Nanobody design against a calcium-binding protein from Rhizobiaceae

The nanobody covers a run of strands and adjoining loops on its target, a calcium-binding protein from Rhizobiaceae. This surface mixes hydrophobic side chains with arginines, a lysine and aspartates. All structures and binding effects described here are computed, not measured.

Target sequence: MANINGNNKANTLRGTSGHDDIEGRGGDDRLFGRGGNDDLEGGDGNDVLDGGGGRNDLEGGLGNDVFIFRKGKTDIDDFGRGNDTVKIDRDLGVDNFRELMALAKSVDGGEDVLIDFGRHELRFEDTKLSDLKASDFDFI

Starting nanobody: QVQLQESGGGLVQAGGSLRLSCAASGSIFSDDVMGWYRQAPGKQREFVAISYDGILVPAGSVKGRFTISRDNAKNTVYLQMNSLEPEDTAVYYCNVYKDDVEYWGQGTQVTVSA

In silico complex, binder last:
């Protein structure tokens, strides 16, 4: 387990294959959790968060953040706090927003959205299905 | 041991275009991070675009106007800047993150006149 903290300037922070706790703080940061079950917090600024494999909790914080999802199980705690974007790997079997939403369901009493790719999951906490828009997603 | 050489900056009128390039020496793998930052006078250095693992991530503020691309065979990253605005005036820095080390170029000035 590593605790990795940035400062108020732009930082690149890369975790280990273990459980990591990564906090960017201020500045436009790039956070890479790699493997393991990681907690990534962007903080202030326009951040890029890539949890990697495993089960990850991502919080973009203030600013316009980009979340990268390619595999594993990821919770995004605060999507839409700013003008956020999610980049979805097409290897997950979806090529567009319509296909992505076909895998989406309202869960936890309507409080969250779960997108179920089978072995991989993307969860948006405190989010309604109607809050997600095509402009929020890029397919890569 | 990585050294970076930027080129392509200059003076351009608003609405114009420039293409920056940055060649890296040494062994750079596709999962190493290459990208661009910029710093205007009196401001913090800010993220412009990065590339790693075939993923291309422009900052939201330049999405749609700037395009990052990368040629791994040449260890070179490019920034195509279109629809330039005076607010884009800054020194643009090439960045490589490899083996837990950040490498920075010397910067290339981009000046956009109204």
């Amino acid at each position: 387990m590593a605790n990795i903290n940035g400062n108020n300037k732009a930082n690149t922070l890369r975790g280990t294959s273990g459980h990591d706790d990564i906090e960017g703080r201020g500045g436009d940061d790039r956070l890479f959790g790699r493997g393991g079950n990681d907690d990534l917090e962007g903080g202030d600024g326009n951040d890029v968060l890539d949890g990697g494999g495993g089960r990850n909790d991502l919080e973009g914080g203030l600013g316009n953040d980009v979340f990268i999802f390619r595999k594993g199980k990821t919770d995004i705690d605060d999507f839409g706090r700013g003008n956020d974007t999610v980049k979805i790997d097409r290897d997950l079997g979806v090529d567009n927003f319509r296909e992505l939403m076909a895998l989406a369901k309202s869960v936890d009493g309507g409080e969250d959205v779960l997108i179920d790719f089978g072995r991989h999951e993307l969860r948006f906490e405190d989010t309604k299905l109607s809050d997600l828009k095509a402009s929020d997603f890029d397919f890569i | 041991q990585v050294q970076l050489q930027e080129s392509g900056g200059g003076l351009v009128q608003a609405g114009g275009s420039l293409r920056l390039s940055c060649a890296a020496s040494g062994s750079i793998f596709s999962d190493d991070v290459m990208g661009w930052y910029r710093q205007a006078p009196g401001k913090q250095r800010e993220f412009v675009a990065i590339s790693y693992d075939g993923i291309l991530v422009p900052a939201g503020s330049v999405k749609g106007r700037f395009t990052i691309s990368r040629d791994n065979a040449k260890n070179t990253v490019y920034l195509q800047m279109n629809s330039l605005e005076p607010e884009d005036t800054a020194v643009y820095y090439c960045n490589v993150y490899k083996d837990d080390v950040e490498y920075w170029g010397q910067g290339t000035q981009v000046t956009v006149s109204a």

Numbering runs sequentially along each chain, and residues belong to the nanobody unless marked as the target's. Each variant is made from and compared with the current lead, the best design so far.

1. I50Q/V57W/E102S has a strongly negative predicted effect. In the lead, CDR2 residues Ile50 and Val57 both rest on target Val48, while Glu102 in CDR3 hydrogen-bonds to target Thr12. The variant cannot be placed reliably. Tryptophan may be too bulky, but no single replacement can be blamed.

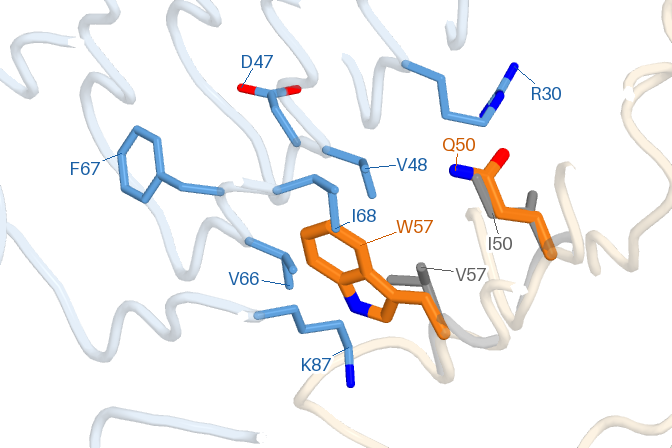
V57W and I50Q overlaid on the lead's pose near target Arg30, Val48, Val66 and Lys87, with old side chains gray, new ones orange and target residues blue. These views use one predicted model apiece and draw its polar contacts as dashes; the text goes by what most predictions agree on, which may be fewer bonds.

2. Y97F has a positive predicted effect and becomes the current lead. Either CDR3 ring lies against target Thr12 and Arg14, suggesting that the ring does the work and the hydroxyl is unhelpful. Elsewhere, Glu102 gains packing against target Thr12, and Ile55 loses contact with target Ile68.

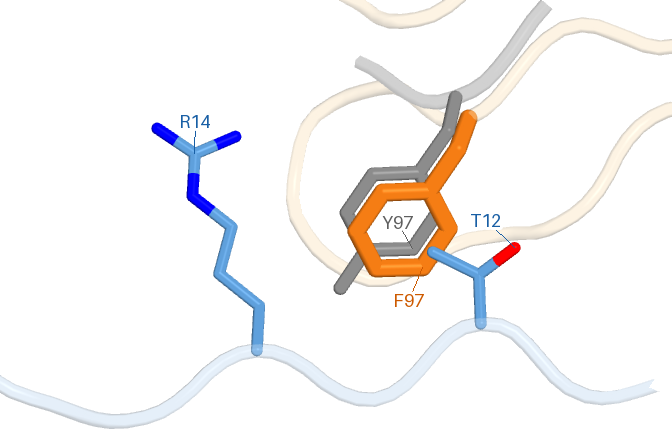
Y97F beside target Thr12 and Arg14.

3. For F29S/I55V/F97Y, the predicted effect is negative. Position 29 in CDR1 makes no lasting contact either way. In CDR2, the shorter Val55 keeps target Arg70 but trades target Ile140 for Ile68, and framework Glu46 nears the like-charged target Asp28. Restoring the less favorable Tyr97 probably contributes.

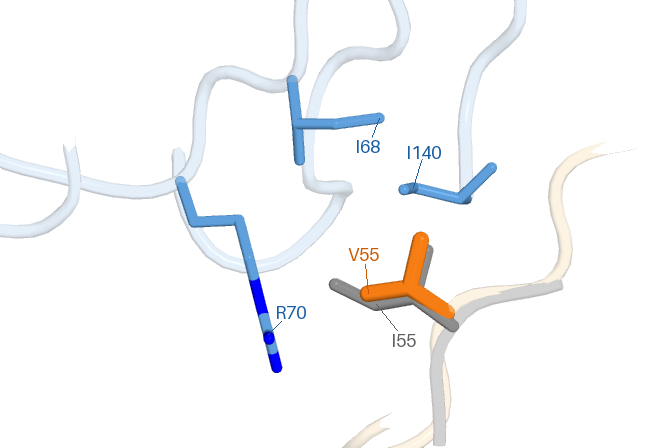
I55V with target Ile68, Arg70 and Ile140.

4. Y52M/I55A/F97Y is predicted to be strongly negative, and no dependable pose emerges. The lead's Tyr52, in CDR2, sits against target Phe32 and hydrogen-bonds to target Asp50. Methionine lacks both ring and hydroxyl, alanine offers target Arg70 and Ile140 little surface, and Tyr97 returns, so several losses may add up.

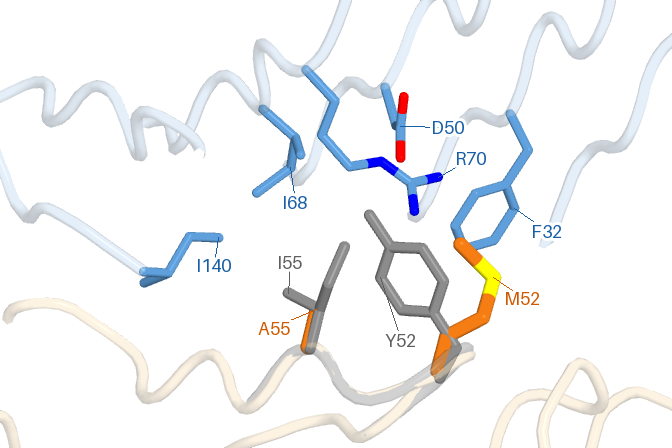
Y52M and I55A overlaid on the lead's pose near target Phe32, Asp50, Arg70 and Ile140.

5. The predicted effect of P58L/D100G is negative. Pro58 in CDR2 grazes target Lys87, and Asp100 in CDR3 grazes target Arg14; neither replacement holds a contact. Glu46 again approaches target Asp28, a repulsion that may offset gains such as a backbone hydrogen bond from Asp31 to target Arg14.

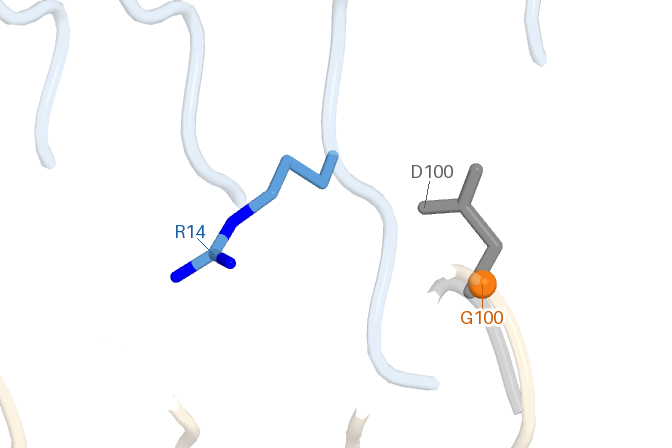
D100G near target Arg14.

6. I50T/L56M gives a positive predicted effect, and both replacements are carried forward. Ile50 lay against target Arg30 and Val48; Thr50 gives up the valine but adds a hydrogen bond to the arginine. CDR2 position 56 only brushes target Lys87 before and after. The new hydrogen bond is a plausible cause, although the two replacements are not separated.

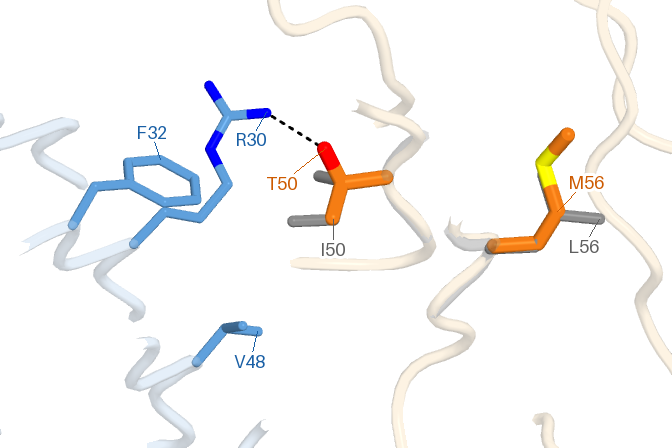
I50T and L56M with target Arg30, Phe32 and Val48.

7. E102D is neutral in prediction, so the lead stays. The shorter aspartate loses glutamate's hydrogen bonds to target Thr12 but keeps the salt bridge that this position now makes with target Arg30. Those hydrogen bonds therefore seem dispensable.

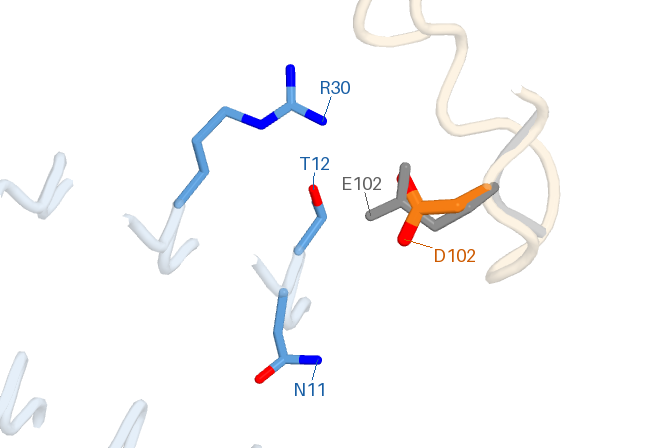
E102D with target Asn11, Thr12 and Arg30.

8. With T50I/M56P, the predicted effect is negative. Isoleucine regains target Val48 but cannot hydrogen-bond to target Arg30, which also loses its contact with Val33. Pro56 still skims target Lys87, yet may constrain the CDR2 backbone. Either replacement could be responsible.

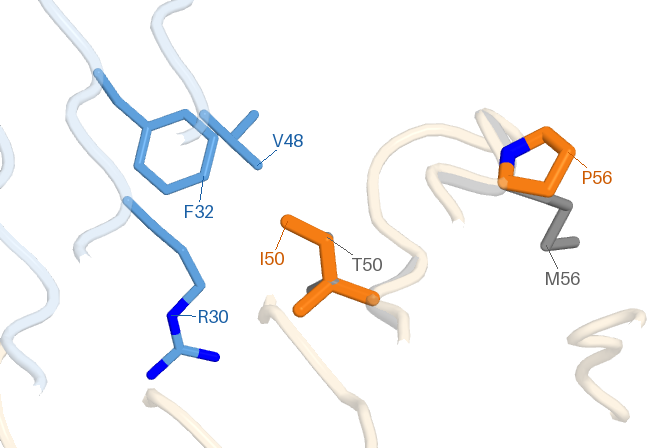
T50I and M56P with target Arg30, Phe32 and Val48.

9. N95L/F97Y/D100N has a large negative predicted effect and yields no trustworthy pose. In the lead's CDR3, Asn95 hydrogen-bonds to target Arg30, and Asp100 forms a salt bridge with target Arg14. Leucine cannot make the first interaction, nor asparagine the second, and the hydroxyl returns at position 97. Their individual costs are unknown.

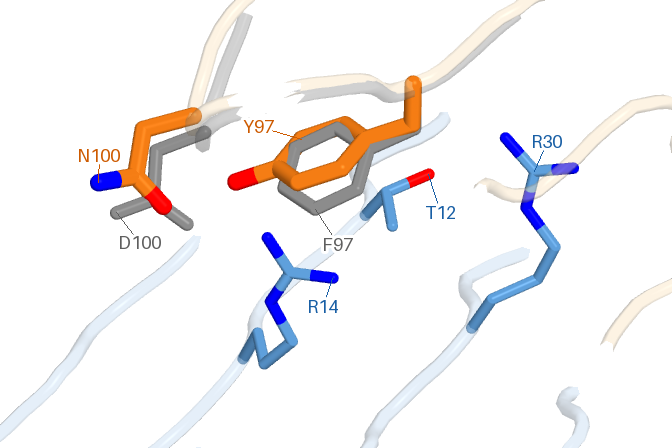
F97Y and D100N overlaid on the lead's pose near target Thr12, Arg14 and Arg30.

10. For P58K, the predicted effect is strongly negative. Proline's marginal contact with target Lys87 gives way to an equally marginal one with target Val66. Glu46 nears target Asp28, and Glu102 loses its hydrogen bond to the backbone of target Thr12. Positive charge near target Lys87 may unsettle the fit, though the direct contacts hardly explain so large a drop.

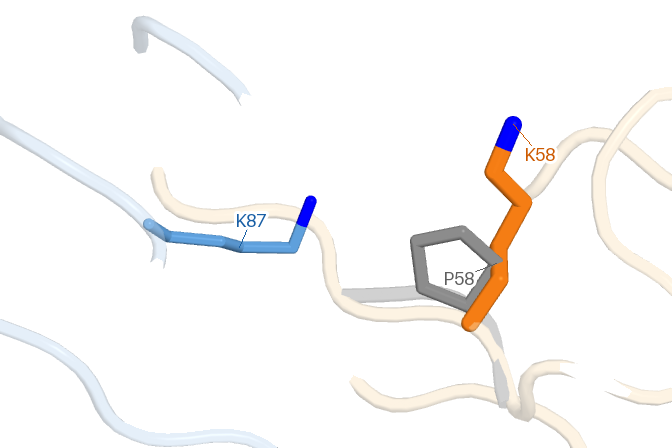
P58K near target Lys87.

11. F29L has essentially no predicted effect and is not kept. Neither side chain makes steady contact with the target, and leucine preserves the hydrophobic character of this CDR1 position.

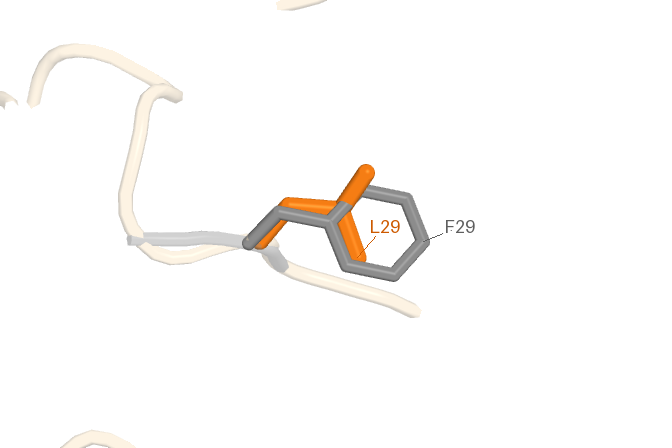
F29L, with no target residue close enough to draw.

12. The prediction for G35Y/D53H is strongly negative, with no reliable placement. Gly35 in CDR1 lies just within reach of target Arg30, where a tyrosine may not fit. In CDR2, histidine removes the negative charge that pairs Asp53 with target Arg70. Crowding, the lost salt bridge or both could matter.

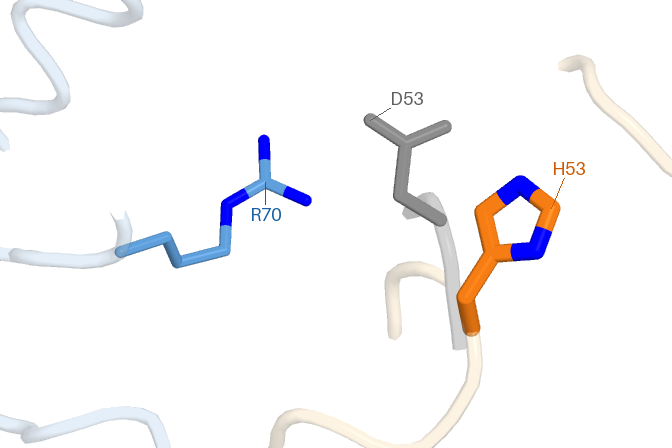
D53H overlaid on the lead's pose beside target Arg70.

13. P58E/D100N/E102D has a positive predicted effect and takes over as the current lead. Glu58 holds no steady contact, Asn100 retains only a faint touch in place of the salt bridge to target Arg14, and Asp102 keeps target Arg30 while releasing target Thr12. Ile55 regains target Ile68. These contacts explain little of the gain, though an acid at position 58 may suit the nearby target Lys87.

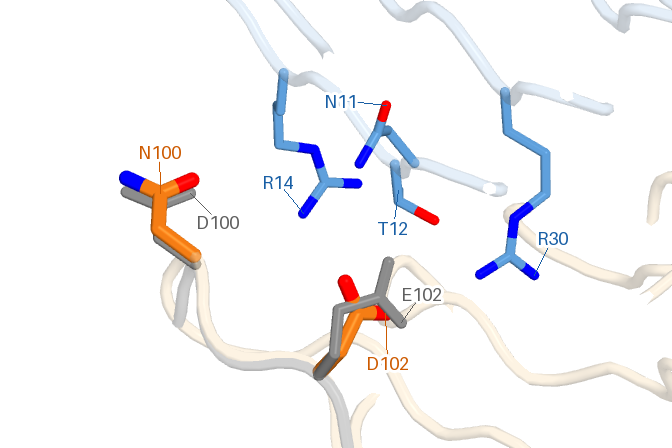
E102D and D100N with target Thr12, Arg14 and Arg30.

14. A negative predicted effect follows from V33I/T50I/D102L. In CDR1, Ile33 keeps target Phe32 but loses target Arg30. Ile50 rests against both, and Leu102 against target Thr12. Target Arg30 thus forfeits a hydrogen bond and a salt bridge, for which the added nonpolar contacts apparently do not compensate.

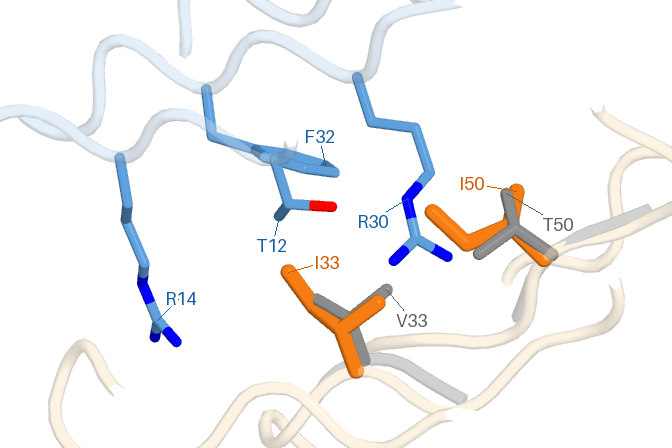
V33I and T50I with target Thr12, Arg14, Arg30 and Phe32.

15. T50S/F97Q is strongly negative in prediction, and its pose is uncertain. Serine retains a hydroxyl but lacks threonine's methyl group beside target Arg30. Glutamine removes the ring that covered target Thr12 and Arg14. Lost packing at either site is a possible cause.

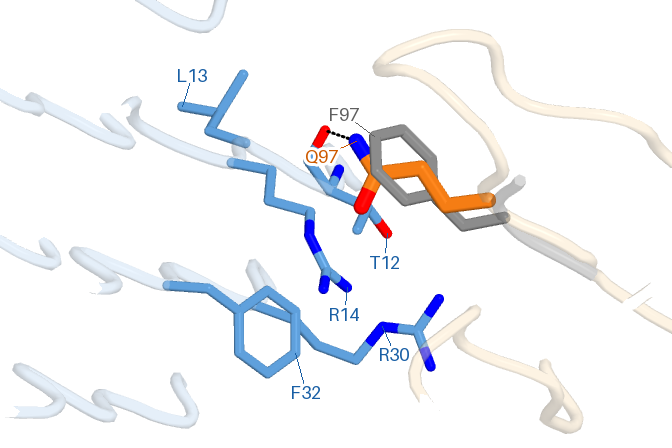
F97Q overlaid on the lead's pose near target Thr12, Arg14, Arg30 and Phe32.

The best design overall is variant 13, which carries I50T/L56M/P58E/Y97F/D100N/E102D. Its predicted effect relative to the start is strongly positive, and its interface is modelled with confidence.

Final nanobody: QVQLQESGGGLVQAGGSLRLSCAASGSIFSDDVMGWYRQAPGKQREFVATSYDGIMVEAGSVKGRFTISRDNAKNTVYLQMNSLEPEDTAVYYCNVFKDNVDYWGQGTQVTVSA

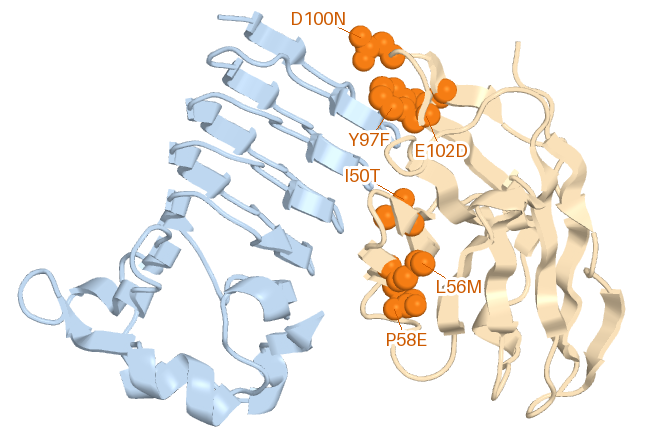
The final complex, with the target pale blue, the nanobody pale orange and side chains that differ from the start as orange spheres.

The predictions favor polar partners around target Arg30: hydrogen bonds from Tyr37, Thr50 and Asn95, plus either acid at position 102. Against target Thr12 and Arg14, they prefer phenylalanine to tyrosine at position 97, the only gain traced to a single replacement.

The favored designs also keep aromatic Tyr52 at target Phe32 and Asp50, acidic Asp53 at target Arg70, and branched hydrophobic Ile55 and Val57 over target Val66, Ile68 and Ile140. Framework residues Gln44, Phe47 and Lys63 add contacts but are never varied.

The clearest thing to avoid is lysine at position 58. Less certainly, because the evidence comes from combined replacements, the predictions disfavor bulky rings at positions 35 and 57, shorter side chains at 55, and hydrophobic substitutes for the polar partners of target Arg30.